# Fitting a nanobody to the ribonuclease VapC

A glutamine at the end of a helix marks this site on our target, the ribonuclease VapC from Pseudomonadota: its backbone hydrogen-bonds directly to the backbone of the starting nanobody's CDR3 loop. Around it lie hydrophobic side chains, a proline-bearing loop and an acidic stretch of helix.

Target sequence: MTIFFDTNVLVYAQGPGIKGDKARQALTDGGVISVQVVNEFANVLRRKFRLEWNIVAAAVADVRELFDSIRPVDIETHEAAIALAEAHGFSFYDSLIVASALQAGCETLLTEDLQAGRRIDSLVVVNPFAADR

Starting nanobody: EVQLQASGGGFVQPGGSLRLSCAASGSTDSILHIGWFRQAPGKEREFVSAIRLRGGGTSYYADSVKGRFTISRDNSKNTVYLQMNSLRAEDTATYYCAPGFLFGGDDDDDYWGQGTQVTVSS

Predicted complex (target, then binder):
Amino acid sequence: MTIFFDTNVLVYAQGPGIKGDKARQALTDGGVISVQVVNEFANVLRRKFRLEWNIVAAAVADVRELFDSIRPVDIETHEAAIALAEAHGFSFYDSLIVASALQAGCETLLTEDLQAGRRIDSLVVVNPFAADR
Amino acid sequence: EVQLQASGGGFVQPGGSLRLSCAASGSTDSILHIGWFRQAPGKEREFVSAIRLRGGGTSYYADSVKGRFTISRDNSKNTVYLQMNSLRAEDTATYYCAPGFLFGGDDDDDYWGQGTQVTVSS
């Protein structure tokens, strides 16, 4: 089973608490992310948490080391994302993540966002932070 | 689940030194970093320093503490230290340690504990 990780999982992995623990555990089994996820991660750390750039760079580097490869975002992914946004009403950046997950052949997208249990073609959205499982 | 306990705070004059300890109970296998954070009364919590638990133990510092503070990990393994030199009044705060570079990722599950108080005063 191949898992694609949304940005919020990476963000939770950098903090304390139950969601931090769940995120870190989910990441130890490995999976897939794209450059879009890495870009959003850096942006959240910089804009929301106001971390200095050297700290952001360190956090990004450590997240990158958890993955064998990080998928590029090309024009085909961009076009697929437009179609997904139109079909499902996702934000464009969520659509890029879904498109990347589908193109990678992932069966599961882990995220706190999007409706858990929702199926997009072969991809199932799972919230790893849901209370009891 | 790991629990982190900060200790070693105290009262010190400007220019003085203190060494804080962050002891981990439980497994740290899934933790990438341990970070130090601080919060002065009426201010938001801020990042101070972090150390990578895997590899060579790379250390990271906020600009406000670079050159004065040193983070390290003990060879006995479950304790991280923050050596604070050349302390200034603005370093007065409660200091906390936690996994990663962030704190308060989930408002309902704050595991910070009480932290350890550092007071720098004449």

Numbering runs sequentially along each chain and follows no antibody convention. Every structure here is predicted, and the effect of each mutation is inferred from computation rather than measured.

At the start, the binder's Phe101 and Leu102 make those backbone bonds to target Gln14, while its Arg52 forms salt bridges with target Asp62 and Glu65. Each variant is built on the best design so far, which we call the working design.

## 1. Leu32Met/Gly100Thr

Binder Leu32, in CDR1, rests against target Leu66, and Gly100, in CDR3, grazes target Gln14. What happens if they become methionine and threonine?

Result: The modelled interface deteriorates sharply, and we keep the starting design. No reliable pose emerges. Threonine may crowd the loop beside Gln14, but this pair cannot tell us which mutation is responsible.

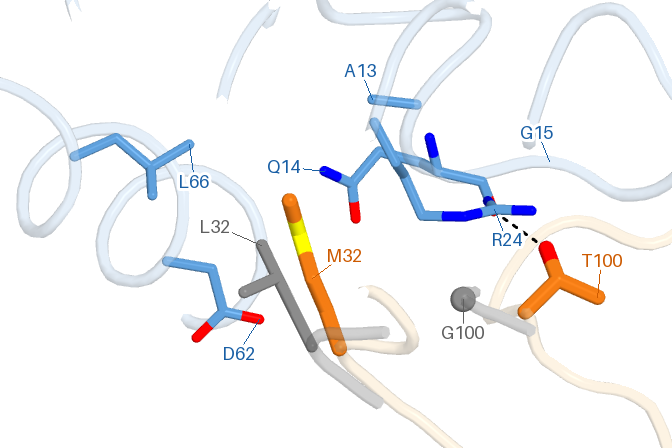
Leu32Met/Gly100Thr, with old side chains in gray, new ones in orange, and target residues including Gln14, Asp62 and Leu66 in blue. These views use one predicted model apiece and draw its polar contacts as dashes; the text counts only contacts that most of the models share.

## 2. Ser30Asn/Tyr111Trp

Ser30 in CDR1 just reaches target Arg24, while Tyr111 in CDR3 lies on target Gly17. How does the site respond to asparagine and tryptophan?

Result: The variant is predicted to bind more tightly and becomes the working design. Asn30 settles against Arg24, and Trp111 covers target Pro16 as well as Gly17, although binder His33 loses its packing against target Asp62. A broad aromatic ring plausibly suits proline, but either mutation could supply the gain.

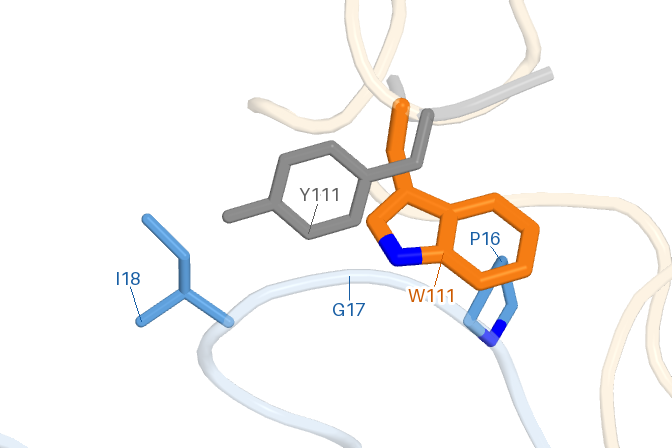
Tyr111Trp beside target Pro16, Gly17 and Ile18.

## 3. Phe101Ile/Asp107Gly

In CDR3, Phe101 contacts target Ile55, Ala58 and Ala59, and Asp107 brushes target Lys19. What follows from shrinking them to isoleucine and glycine?

Result: The modelled interaction gets weaker, so both mutations are dropped. Ile101 keeps the backbone bond to Gln14 but packs only against Ala59, Gly107 has no stable contact, and binder Asn30 leaves Arg24. Isoleucine probably cannot span the helix face as the ring does, though the glycine may also loosen the loop.

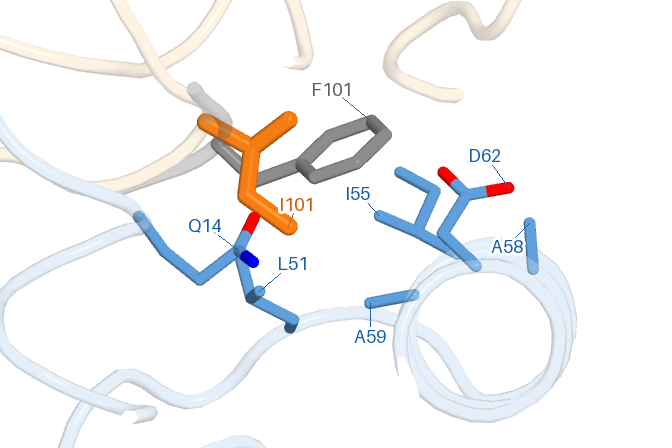
Phe101Ile with target Gln14, Ile55, Ala58 and Ala59.

## 4. Leu32Met/Gly55Arg

In the working design, Leu32 leans on target Asp62, and Gly55 in CDR2 has no lasting partner. What do methionine and arginine make of these positions?

Result: Predicted binding is about the same, and the working design stands. Met32 takes over the Asp62 contact and Arg55 finds nothing to hold, which likely explains the lack of change.

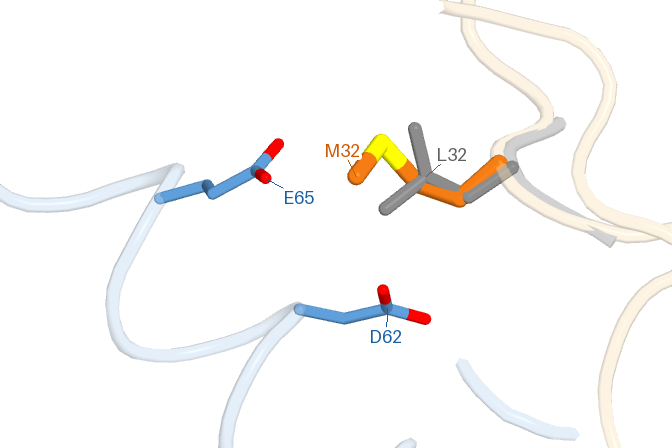
Leu32Met near target Asp62 and Glu65.

## 5. Asp108Leu

Asp108 in CDR3 skims target Pro16 and Ile18. What if we trade its charge for hydrophobic leucine?

Result: The modelled interface is essentially as good as before, and Asp108 stays. Leu108 reaches target Tyr12 and Phe49, and binder Asp107 also meets Tyr12, but framework Trp112 comes away from Pro16. The gains and the loss may cancel.

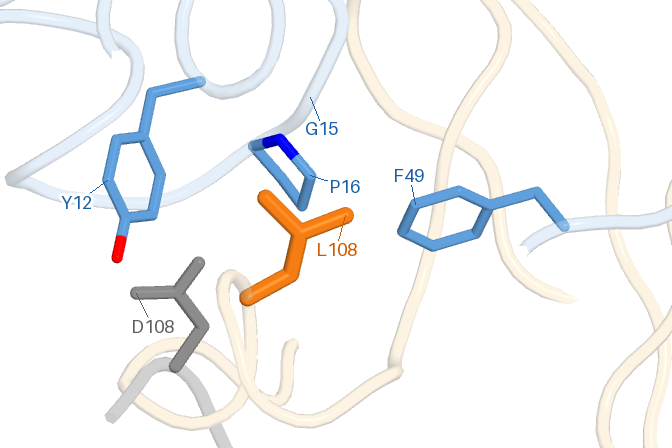
Asp108Leu, with the old binder laid onto the new pose, near target Tyr12, Pro16 and Phe49.

## 6. Asp29Ser/Leu32Met

In CDR1, Asp29 has no consistent target contact, while Leu32 touches Asp62. Does it matter if they become serine and methionine?

Result: The modelled interaction holds level, and neither mutation is kept. Ser29 remains unengaged. Met32 touches target Glu65 as well as Asp62, while framework Phe47 loses target Leu51, apparently an even exchange.

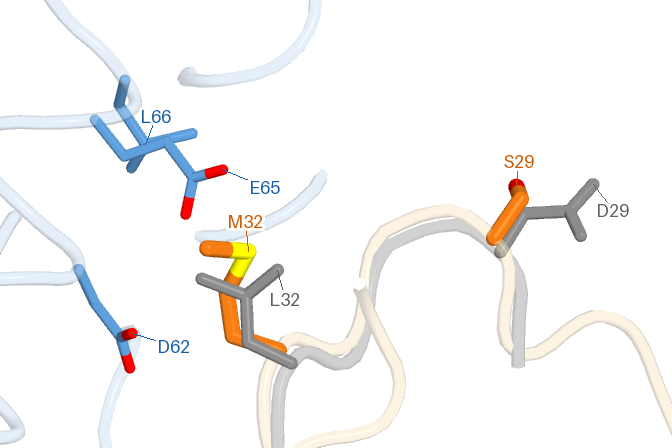
Asp29Ser/Leu32Met with target Asp62, Glu65 and Leu66.

## 7. His33Trp

His33 in CDR1 hydrogen-bonds to target Asp62. What would you expect from the bulkier, less polar tryptophan?

Result: The modelled interface improves greatly, giving a new working design. Trp33 gives up the hydrogen bond and lies against target Ile55, and the pose shifts. Binder Phe37 now meets target Pro16, Arg52 meets target Ala58, and Arg54 forms a salt bridge with target Glu65. Binder Glu1 also leaves the like charge of target Asp21, while Asn30 and Phe47 lose their respective contacts with Arg24 and Leu51.

This single mutation earns the credit, though the benefit probably comes from reseating the nanobody as well as from covering a hydrophobic side chain.

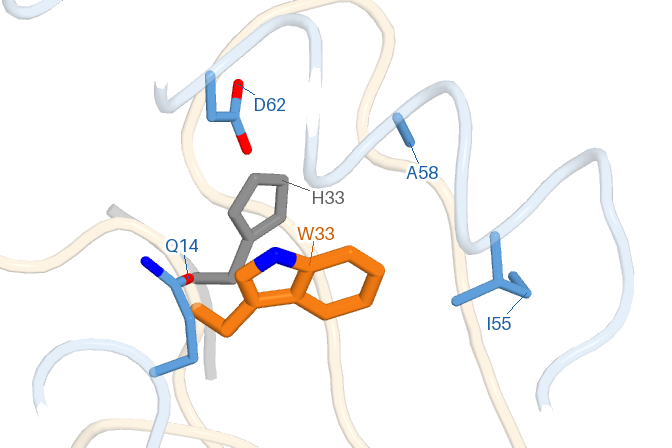
His33Trp among target Gln14, Ile55, Ala58 and Asp62.

## 8. Asp29Ser/Leu32Met

In the shifted pose, binder Asp29 still lacks a partner and Leu32 still rests on Asp62. How do serine and methionine fare in this setting?

Result: Predicted binding hardly moves, so the working design is retained. Ser29 stays free, Met32 contacts target Gln14, Asp62 and Leu66, and Trp33 gains a hydrogen bond to Asp62. These added contacts do not explain the flat outcome.

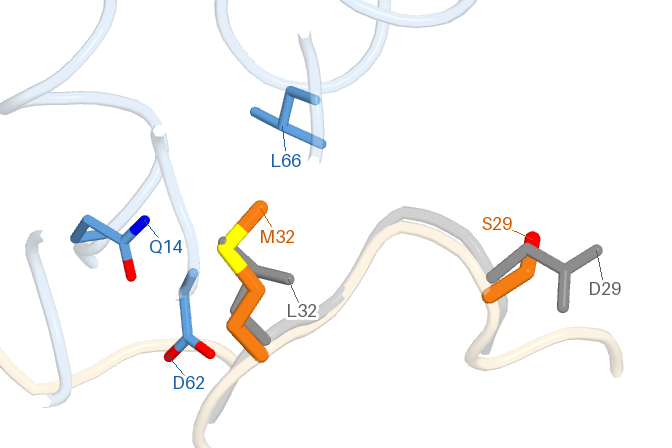
Asp29Ser/Leu32Met with target Gln14, Asp62 and Leu66.

## 9. Leu32Met

What does methionine do by itself in place of binder Leu32, against target Asp62?

Result: The modelled interaction is about as strong as before, and leucine stays. The contacts of variant 8 reappear, including the Trp33 hydrogen bond. Since methionine is tolerated, Gly100Thr becomes the likelier cause of the loss in variant 1, although that variant had a different background.

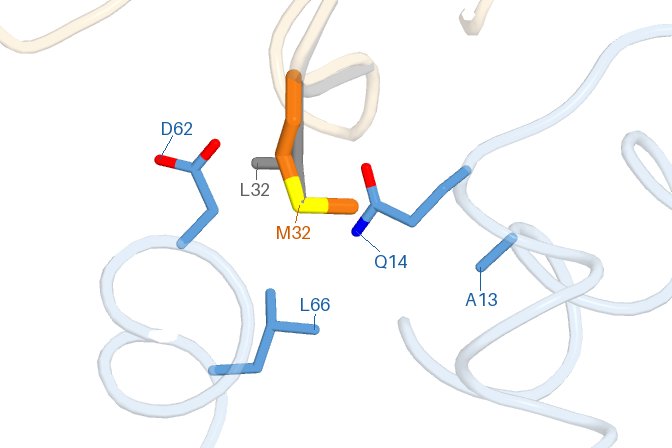
Leu32Met beside target Ala13, Gln14, Asp62 and Leu66.

## 10. Trp33Lys/Pro99Leu

Binder Trp33 covers target Ile55, and Pro99 in CDR3 sits against target Arg24. Where do lysine and leucine take us?

Result: The variant is predicted to bind far more weakly and is set aside. Its pose is too uncertain to read. Lysine may be a poor substitute for the ring, and removing proline may free a backbone that needs restraint; we cannot separate these effects.

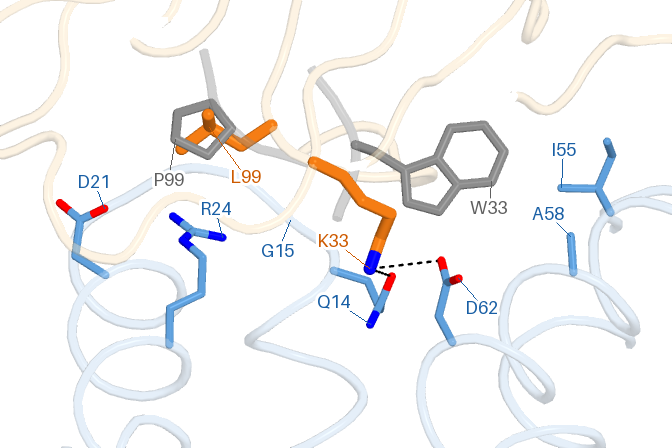
Trp33Lys/Pro99Leu with target residues including Arg24, Ile55 and Asp62.

## 11. Gly57Asp

Gly57 in CDR2 makes no persistent contact with the target. What does a negative charge do here?

Result: The modelled interface neither improves nor deteriorates appreciably, and glycine remains. Asp57 finds no partner. Elsewhere, Trp33 gains a hydrogen bond to target Asp62 and Arg54 loses its salt bridge to target Glu65, changes that may offset each other.

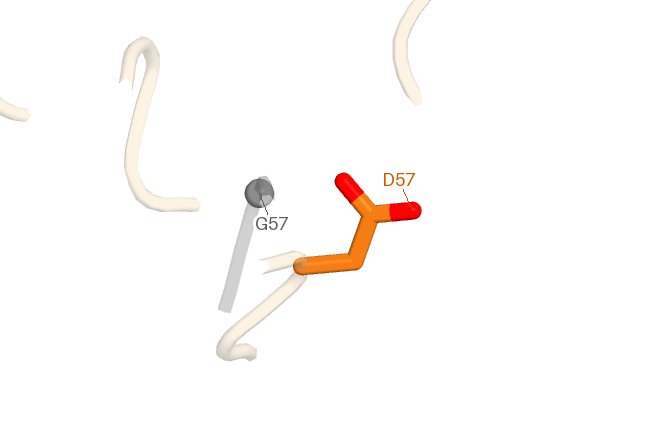
Gly57Asp, with no target residue close enough to be drawn.

## 12. Thr58Ile

Thr58 in CDR2 lightly touches target Ile55 and Ala58. How does isoleucine behave beside these nonpolar neighbours?

Result: There is little change in predicted binding, and we keep threonine. Ile58 makes the same glancing contacts, so it probably sits too far out to bury much surface.

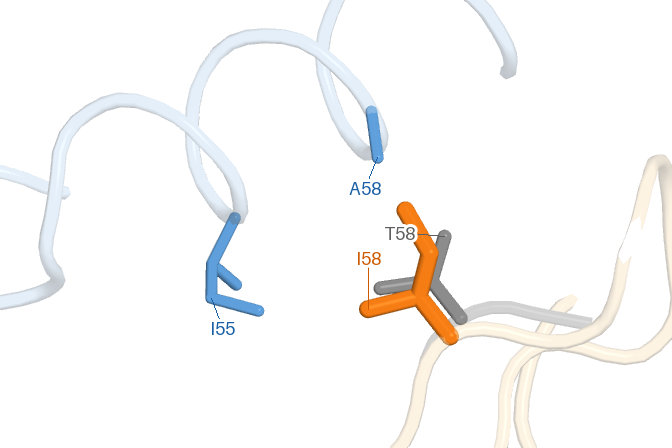
Thr58Ile near target Ile55 and Ala58.

## 13. Leu32Met/Gly55Arg

Binder Leu32 contacts target Asp62, and Gly55 remains unengaged. What does the pair from variant 4 do with Trp33 present?

Result: The modelled interaction stays roughly level, and neither mutation is adopted. Arg55 now forms a salt bridge with target Glu65, Met32 adds target Leu66, and Trp33 hydrogen-bonds to Asp62. Perhaps the bridge adds little because Arg54 already pairs with that glutamate.

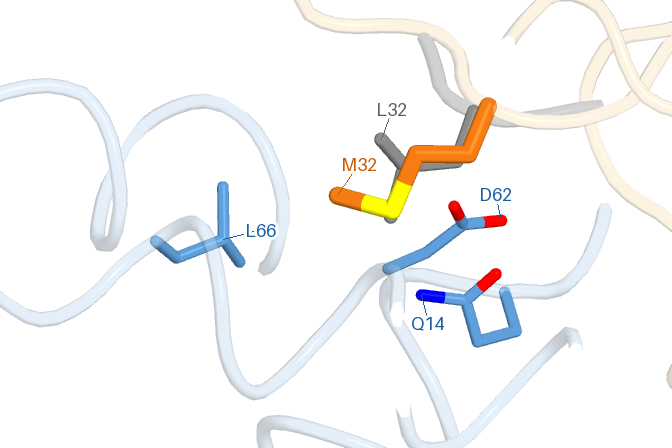
Leu32Met with target Gln14, Asp62 and Leu66.

## 14. Arg54Trp/Pro99Trp

Arg54 in CDR2 pairs with target Glu65, and Pro99 adjoins target Arg24. What happens with tryptophan at both binder positions?

Result: The modelled interface deteriorates severely, and the working design is unchanged. No dependable pose is found. Both variants that replace Pro99 fare badly, suggesting that it shapes CDR3, but each also removes another contacting side chain.

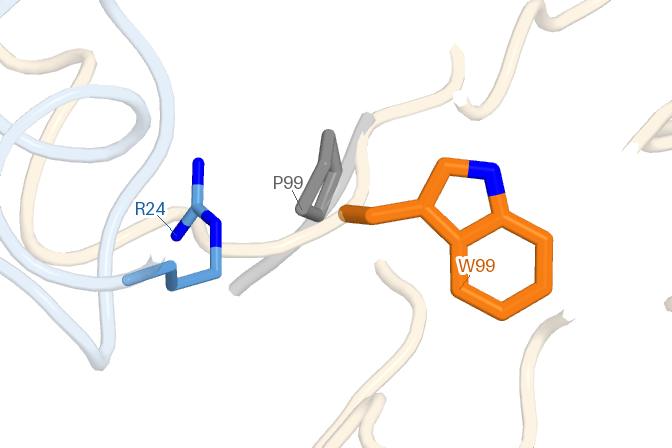
Pro99Trp beside target Arg24, with the variant laid onto the earlier design's pose.

## 15. Arg54Ile/Phe103Val

Binder Arg54 has its salt bridge to Glu65, while Phe103 in CDR3 lies on target Pro16. What do the branched side chains of isoleucine and valine bring?

Result: This variant is predicted to bind more weakly and is not carried forward. Ile54 touches Asp62 but cannot pair with a charge, and Val103 leaves Pro16, only grazing target Phe49. Binder Phe101 loses Ile55, though Asp106 gains contacts with target Gly17 and the Ile18 backbone. The missing charge, the missing ring or both could account for the decline.

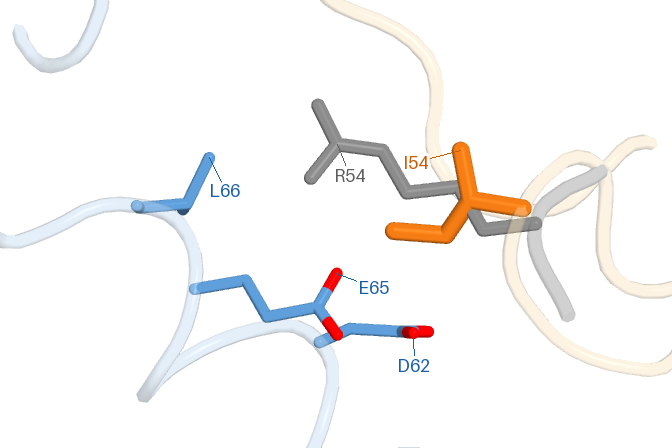
Arg54Ile near target Asp62, Glu65 and Leu66.

## 16. Phe101Glu/Leu102Phe

Both of these CDR3 residues bond to the Gln14 backbone. Phe101 also contacts target Leu51 and Ile55, and Leu102 nestles among target Gln14, Leu45 and Phe49. How does this patch receive glutamate and phenylalanine?

Result: The modelled interaction gets much weaker, and the variant is discarded. The binder can no longer be placed with confidence. Burying a charge among hydrophobic residues is probably costly, and phenylalanine may overfill the space that leucine occupies.

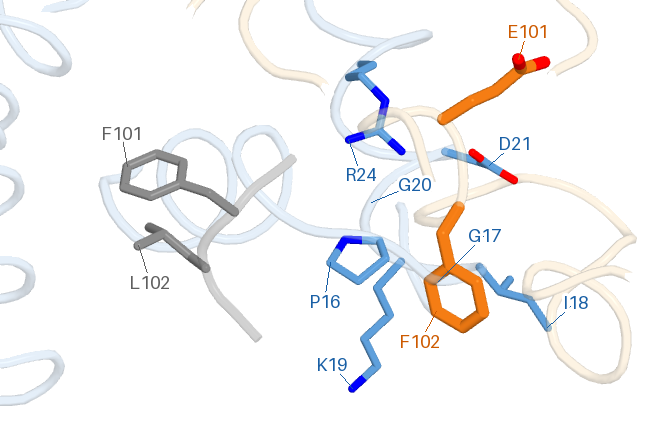
Phe101Glu/Leu102Phe, with the variant laid onto the earlier design's pose, alongside target Pro16 through Asp21 and Arg24.

## 17. Gly55Arg/Gly104Glu

Neither Gly55 in CDR2 nor Gly104 in CDR3 holds a regular target contact. What comes of giving them opposite charges?

Result: The modelled interface improves, and both mutations enter the working design. Arg55 pairs with target Glu65, while Glu104 lies against target Lys48 and Phe49 and forms a salt bridge with the lysine. Binder Leu32 gains packing against target Val63, and Arg54 against Asp62. Arg55 made the same bridge without benefit in variant 13, so Glu104 is the likelier contributor, but it is never tested alone.

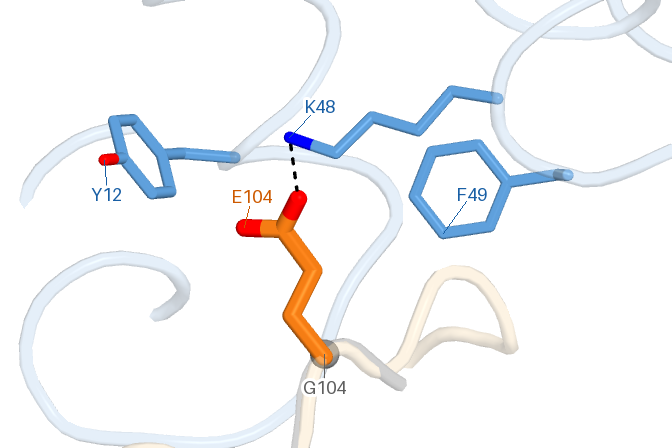
Gly104Glu with target Tyr12, Lys48 and Phe49.

## What does this target want?

The best design overall is variant 17, which carries Ser30Asn/His33Trp/Gly55Arg/Gly104Glu/Tyr111Trp and is predicted to bind far more tightly than the start, with a confidently modelled interface.

Final nanobody: EVQLQASGGGFVQPGGSLRLSCAASGSTDNILWIGWFRQAPGKEREFVSAIRLRRGGTSYYADSVKGRFTISRDNSKNTVYLQMNSLRAEDTATYYCAPGFLFEGDDDDDWWGQGTQVTVSS

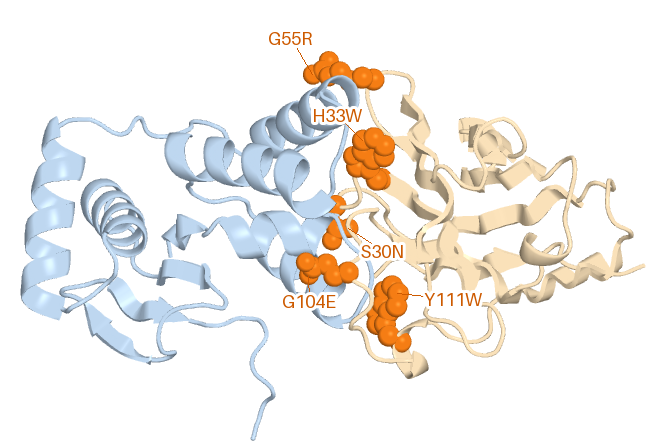
The whole final complex, with the target pale blue, the binder pale orange and side chains that differ from the start as orange spheres.

The predictions favor a hydrophobic CDR3 core: Phe101 against target Leu51 and Ile55, and Leu102 among target Val11, Leu45 and Phe49, both bonded to the Gln14 backbone. They also favor aromatic rings around target Pro16, supplied by Phe37, Phe103, Trp111 and Trp112, with Trp111 hydrogen-bonding to target Asp21 and the Gly17 backbone. Tryptophan at binder position 33 gives the clearest gain, perhaps through the pose it encourages, since it is not among the final design's steady contacts.

Around this core, the predictions favor complementary charges: binder Arg52 opposite target Asp62, Arg54 and Arg55 opposite Glu65, and Glu104 opposite Lys48. The mutations tried at binder positions 29, 32, 57, 58 and 108 appear to offer little, even where they add contacts.

The warnings all come from paired mutations, so individual blame is uncertain. With that caution, the predictions argue against replacing Pro99 or Gly100, shrinking Phe101 or Phe103, enlarging Leu102, putting a charge at binder position 33 or 101, or making Arg54 hydrophobic.